# A minibinder interface on ArsC

The binder covers a patch of the gammaproteobacterial protein ArsC made up of a short helical stretch, the loops on either side of it, and a neighboring segment from later in the chain. It is a 63-residue helical minibinder that presents its second and third helices to this surface.

Target sequence: MKPLKILYICTHNRCRSVLSEAITNQYAAKQGITNKTEKGDEPKLIAKSAGSSPAGEVHPLTLKYLTEAGYSIQGLTSNSWEDSEYMGDFQPDLLITVCDNAAGETCPIWLGSLPGLTKLHWGMADPSKSTENEEQTKANFEQAITTIEQRVAQLLQVVELPEIERKQALLNLVK

Starting binder sequence: SMSREEMKELAEELLERFLEEVDEDDYSYDAAWDFLRRNGIKNNEIIVFFLQAFAEYKRRRRQ

In silico complex, binder last:
């Protein structure tokens, strides 16, 4: 089974794309879903996130609410997709933009050219946009995490398909 | 590297400095983020311990 490699992008890489990366990398293990091999467990999904104009730091509430939901925050950073040290030789199969077009945000355009790259727009409201009301902020982050977990559950179903069928399956997913 | 207990102690010290430095009317998560940035705090665990202590402090003040 070949892992699905995902690049999540937004403008600042501080909240939604970071939440998506962290949950995508850890949700299966959190649910007890394993892909056991001779070398131990191998991931079904591998994700990175990046921004066109990165903030340089992950939003602190992103870290707080990931921790409270039981996800590790070790190693989470805010990076440019142009940072070759960060990106290394990572070649995604799937690029996902998470900006909220309905709220008037403009998603950055990743101009990279990779054969077989599938592009999806899975926008969501930015839970860090307004944080004055603590109970509302908590609810917004919890909703964002739940949404991402549901999206990751769909990605885990696609990984079970033959590789040749994956692109059409991804294009048919409900965001 | 710092132990979990040492990180909690540092976060509590940072909170004390934040509460002294920032006007009480401006006790917001945005102000907390600006404070952490100004002080070069980049360790994710220390940031979370700070925010948890800040939330607890604000909750106690409402009583």

All structures are computed, and every change in binding reflects a model's assessment of the predicted interface, not a measurement. Each variant is built on and compared with the baseline, the best design up to that point. All edits are to the binder.

## The start of helix 3 and the target's I73 loop

The first variant, E45K, replaces a glutamate that only grazes target I73. Placed in the baseline, it is predicted to shift binding very unfavorably. The model finds no reliable bound arrangement, and so slight an original contact does not explain the loss.

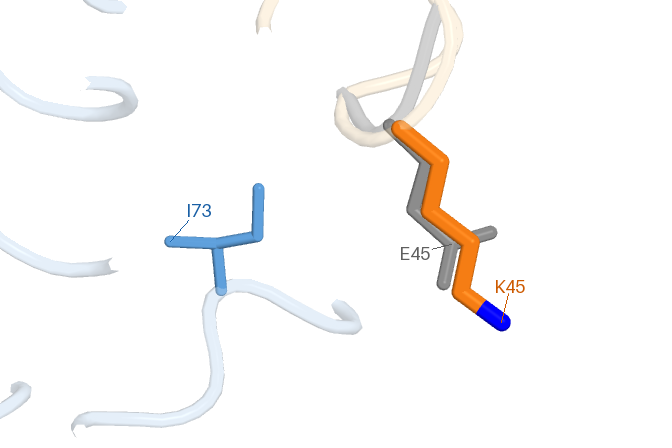
E45K is laid onto the baseline pose near target I73, with the old side chain gray, the new one orange and target residues blue. Each close-up shows one of several predicted models, with close polar atoms joined by dashes; only those that persist from model to model count as bonds in the text.

E45H puts an imidazole ring at the same site beside target I73. This variant is predicted to be a much weaker binder than the baseline. Again the binder has no dependable placement, so the cause remains open.

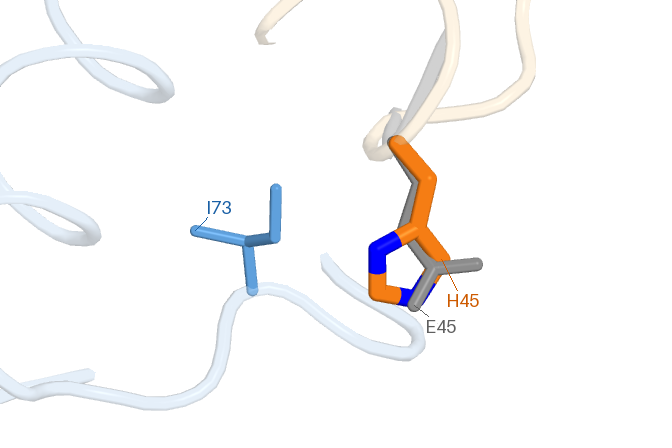
E45H is overlaid on the baseline pose beside target I73.

## Helix 2 and the far end of helix 3

L36K and R37M come together. Binder L36 has no persistent target contact, while R37 lies against target E57 and forms a salt bridge with it. On this prediction, the pair would make binding far weaker. No convincing complex emerges. Methionine cannot keep the salt bridge, and lysine adds charge at a hydrophobic position, but their effects cannot be separated.

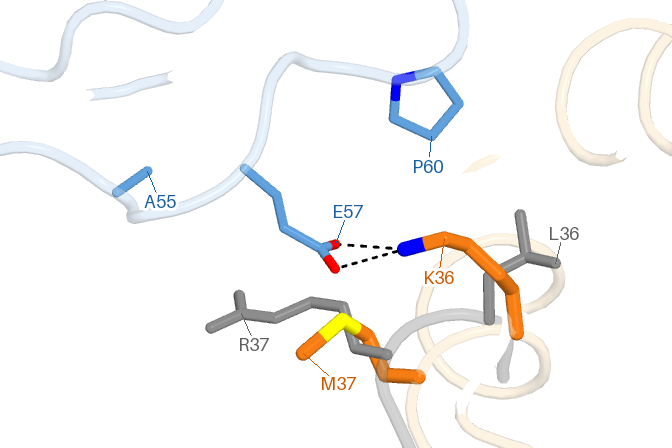
L36K and R37M are shown with target A55, E57 and P60.

R62G removes an arginine that forms a salt bridge with target E134. Its predicted effect on binding is about neutral, and it is not carried forward. Glycine makes no lasting contact, which suggests the bridge is dispensable, perhaps because binder K58 also pairs with E134 in the baseline.

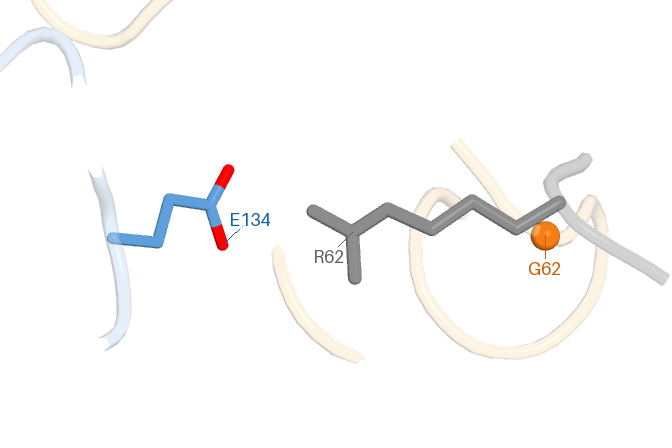
R62G is shown with target E134.

## Along the target's helix and flanking loops

N44V replaces an asparagine that rests against target L63 and I73 and hydrogen-bonds to the backbone of I73 and L76. The computed result is much weaker binding. The variant has no well-defined pose, plausibly because valine's side chain offers no hydrogen bonds to the loop backbone.

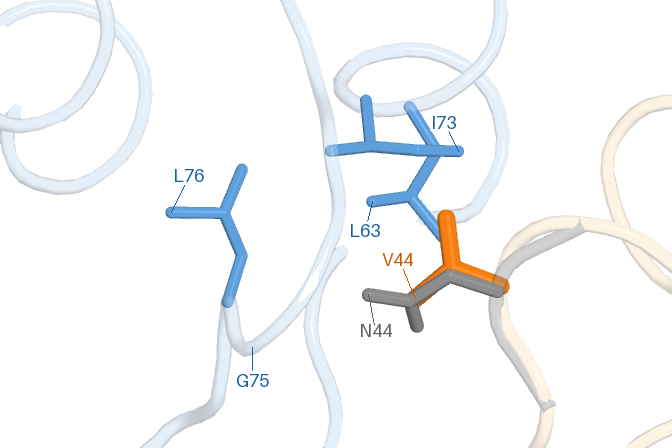
N44V is laid onto the baseline pose among target L63, I73, G75 and L76.

E45P changes the glutamate at the edge of target I73 to proline. It is predicted to shift binding sharply for the worse. The model cannot place this variant with confidence. Proline might disturb the start of helix 3, though that would not account for the lysine and histidine results.

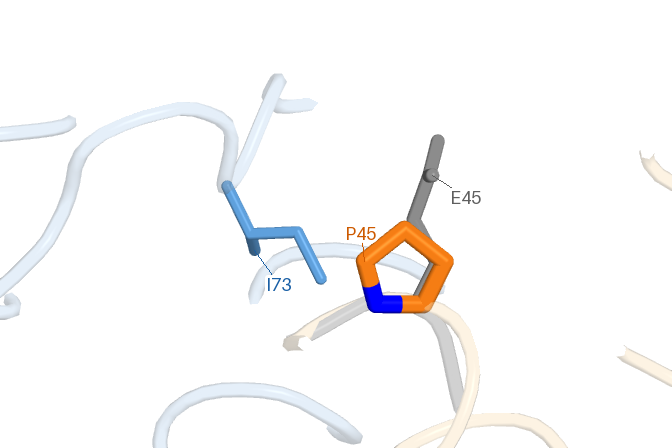
E45P is overlaid on the baseline pose next to target I73.

Y29H and V48M alter both contacting helices. Binder Y29 lies against target L61, T131 and E134, and V48 against target L63, K64 and T67. The double variant is expected to be a far weaker binder. It yields no trustworthy pose. Histidine offers less packing surface and methionine may crowd the valine's site, but neither edit is tested alone.

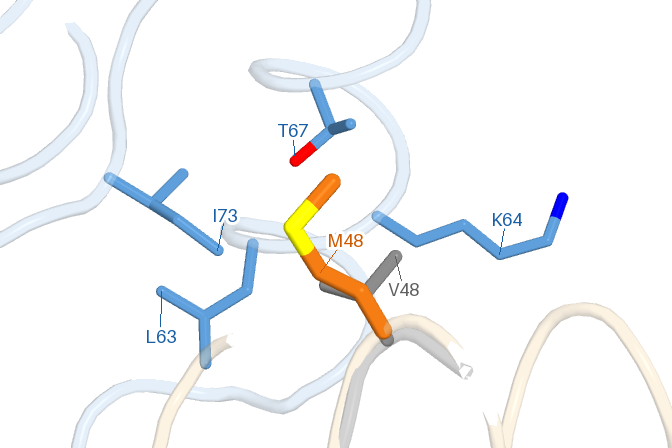
V48M is laid onto the baseline pose with target L63, K64, T67 and I73.

W33I shrinks a helix 2 tryptophan that touches target R14, H59 and P60. On this prediction, the edit would make binding far stronger, and it enters the baseline. Isoleucine keeps only the P60 contact. A compact hydrophobic side chain may let the helix settle more comfortably over the proline than a bulky indole does.

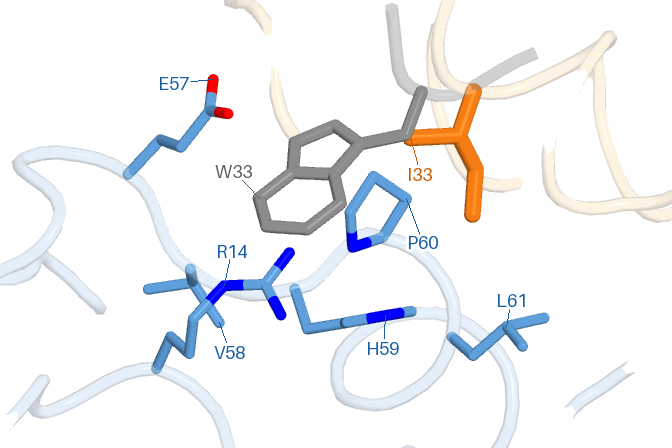
W33I is shown with target R14, H59, P60 and L61.

K8E and I33W are made on this new baseline, where K8 in helix 1 has no regular target contact and I33 rests on target P60. The predicted effect is a large reduction in binding. Binder E8 likewise makes no steady contact, and W33 regains target R14 and H59 alongside P60. Given the preceding variant, the restored tryptophan is the likely cause, despite touching more of the target.

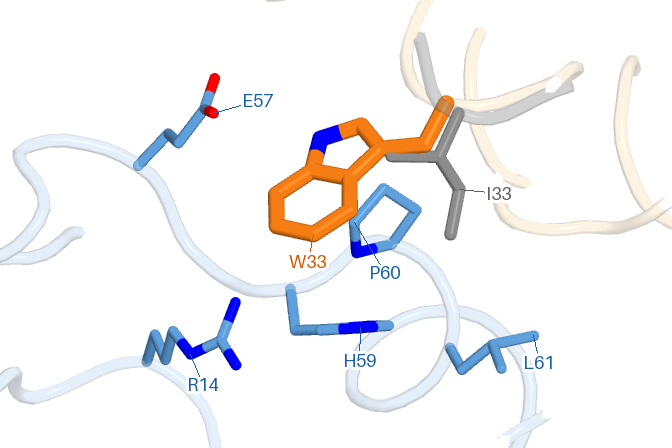
I33W is shown with target R14, H59, P60 and L61.

N44R lengthens a residue that, in the current baseline, touches target L63 and I73 and hydrogen-bonds to the I73 backbone. The calculation gives much weaker binding. No credible pose is found. Arginine can donate hydrogen bonds, but its length and charge probably suit this partly hydrophobic site poorly.

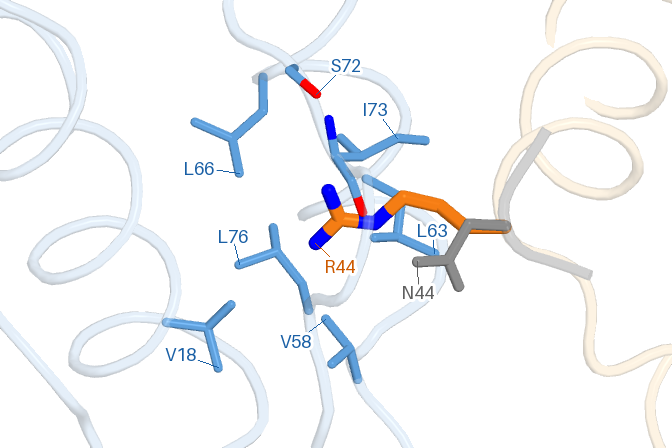
N44R is overlaid on the baseline pose near target L63, L66, I73 and L76.

L51H and R62D change a leucine lying against target P60 and K64 and an arginine that now only brushes target E134. Together they are predicted to shift binding very unfavorably. The bound arrangement becomes uncertain. Histidine may spoil the nonpolar packing, aspartate may repel E134, or both.

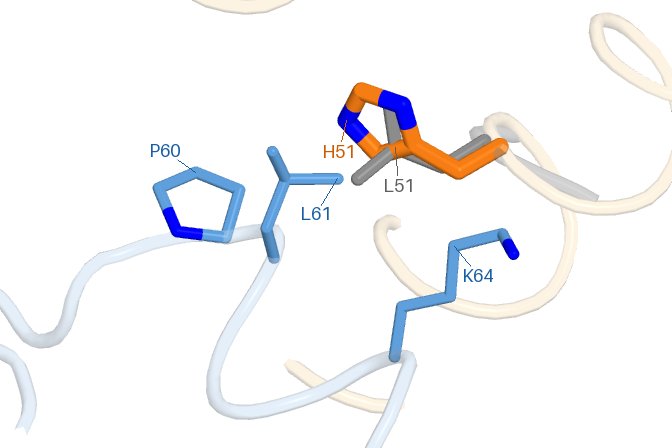
L51H is laid onto the baseline pose with target P60, L61 and K64.

I33D puts a carboxylate in place of the isoleucine on target P60. The variant is predicted to be a much weaker binder. Aspartate still touches P60 and forms a salt bridge with target R14. Elsewhere, binder L36 and R37 gain contacts with target P60 and E57 respectively, while binder V48 loses target K64. The new bridge probably cannot repay the cost of placing a charge against a nonpolar surface.

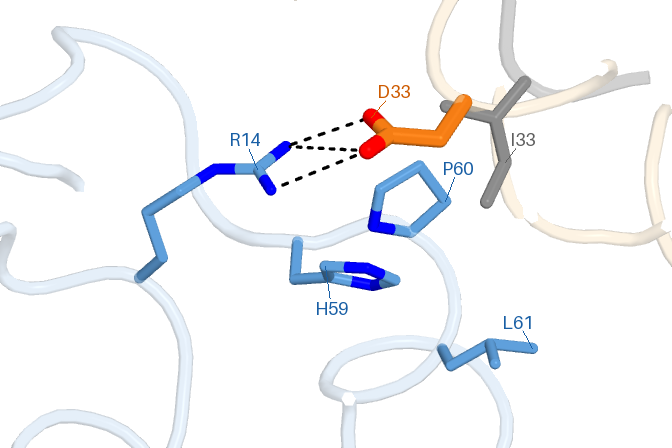
I33D is shown with target R14, H59, P60 and L61.

N44Q adds one methylene to the asparagine that contacts target L63 and I73 and bonds to the I73 backbone. On this prediction, binding would be little different, so N44 stays. Glutamine touches L63 and hydrogen-bonds to the backbone of target L76 instead, while binder I47 loses its contact with L63. Alongside the valine and arginine results, this suggests a preference for a neutral amide that can reach the loop backbone.

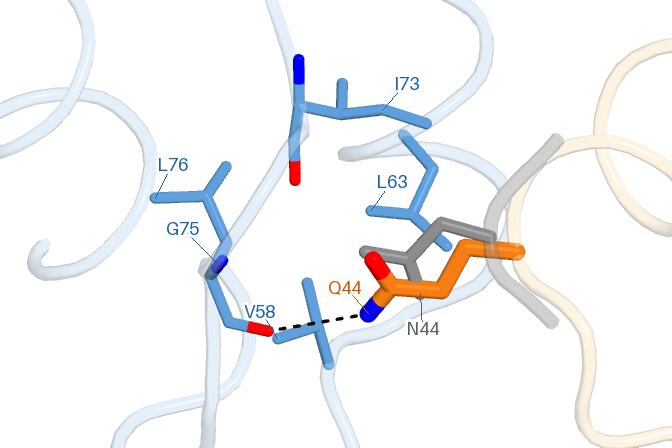
N44Q is shown with target L63, I73, G75 and L76.

## The face of helix 3 around target K64

Q52N shortens a glutamine that lies against target K64 and hydrogen-bonds to target E68. The predicted effect is an improvement in binding, and the edit joins the baseline. Asparagine hydrogen-bonds to K64 instead. Its shorter reach may hold a polar group in a better position for the lysine.

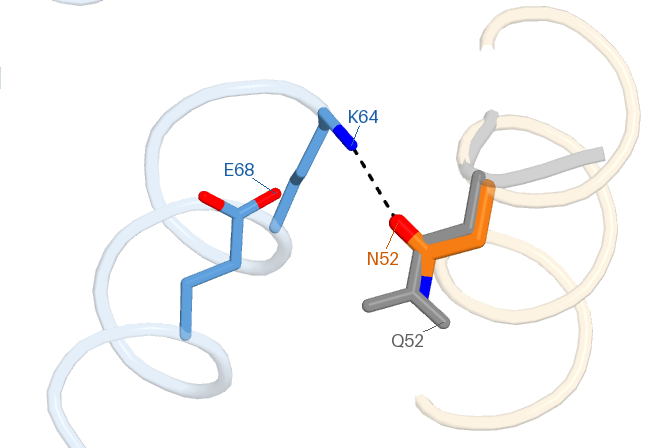
Q52N is shown with target K64 and E68.

E45Y and A55D change two marginal contacts, the glutamate with target I73 and the alanine with target K64. The pair is computed to give tighter binding, and both edits are carried forward. Binder Y45 lies against target I73 and Q74 and hydrogen-bonds to the Q74 backbone. Binder D55 forms a salt bridge with K64, though it also sits near the like charges of target E68 and E134. Either edit could supply the gain, but the result shows that position 45 need not be acidic in this setting.

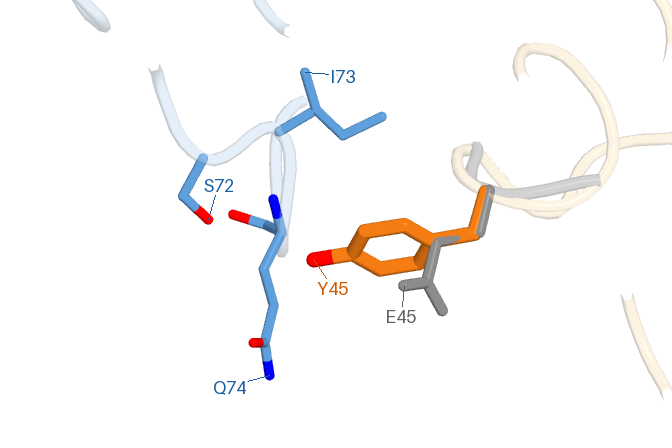
E45Y is shown with target S72, I73 and Q74.

N52D converts the amide that hydrogen-bonds to target K64 into a carboxylate. It is predicted to leave binding about where it was, and N52 is retained. Aspartate forms a salt bridge with K64 but lies close to target E68, so attraction and repulsion may roughly cancel.

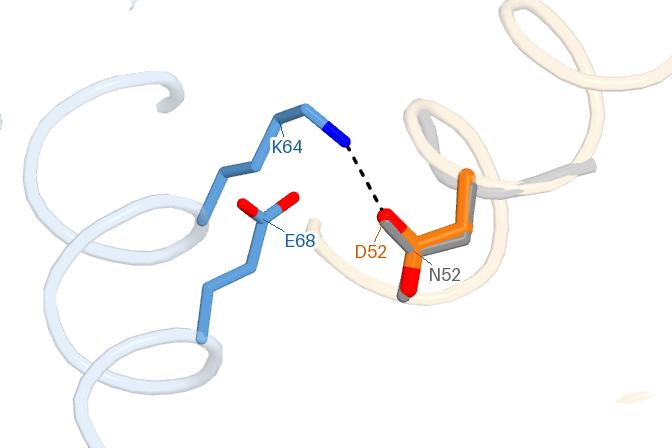
N52D is shown with target K64 and E68.

I47V trims an isoleucine that sits against target P60 and L63. The variant is expected to bind about as well as the baseline and is not adopted. Valine keeps both contacts, and binder L36 gains one with P60, which may offset the lost bulk.

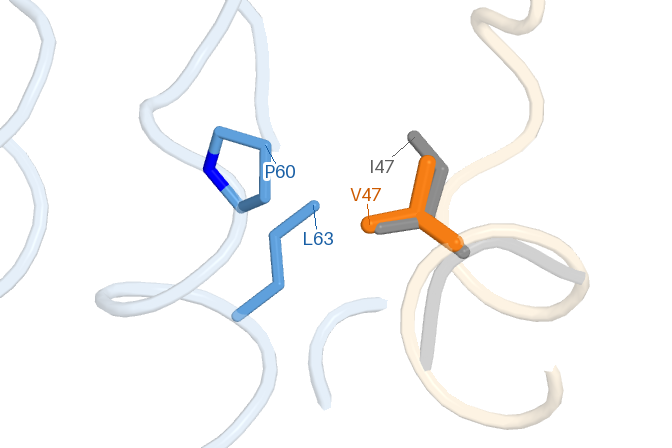
I47V is shown with target P60 and L63.

## What the target favors

The best design overall carries W33I, E45Y, Q52N and A55D. It has a confidently modelled interface and is predicted to bind far better than the starting design.

Final binder sequence: SMSREEMKELAEELLERFLEEVDEDDYSYDAAIDFLRRNGIKNNYIIVFFLNAFDEYKRRRRQ

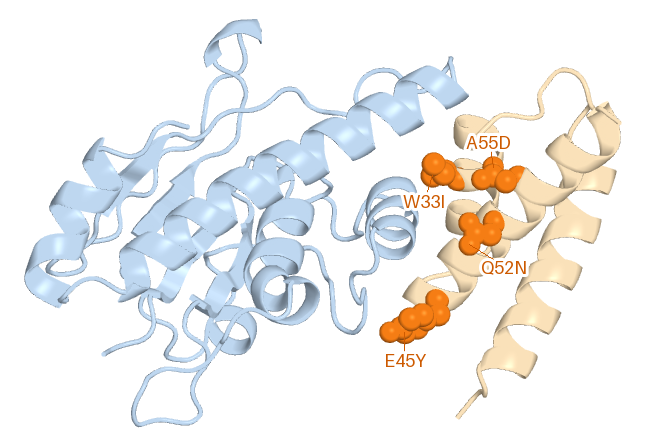
The final complex shows the target in pale blue, the binder in pale orange, and side chains that differ from the start as orange spheres.

The predictions favor compact hydrophobic side chains over target P60, L61 and L63: isoleucine at binder position 33, and isoleucine or valine at 47. Binder Y29, V48 and L51 extend this packing to target K64, T67 and E134, although they were changed only in paired edits.

At the target's I73 loop, the predictions favor asparagine or glutamine at binder position 44 for backbone hydrogen bonding. Target K64 suits a short polar partner at binder position 52, with no evident benefit from a charge there. Tyrosine at 45 and aspartate at 55 are supported as a pair. At the rim, binder D30 hydrogen-bonds to target T131 and binder K58 pairs with target E134, while binder R62 appears dispensable.

The predictions argue against tryptophan or aspartate at binder position 33, valine or arginine at 44, and lysine, histidine or proline at 45. They also discourage adding a salt bridge for its own sake where the new charge meets nonpolar surface or a nearby acid.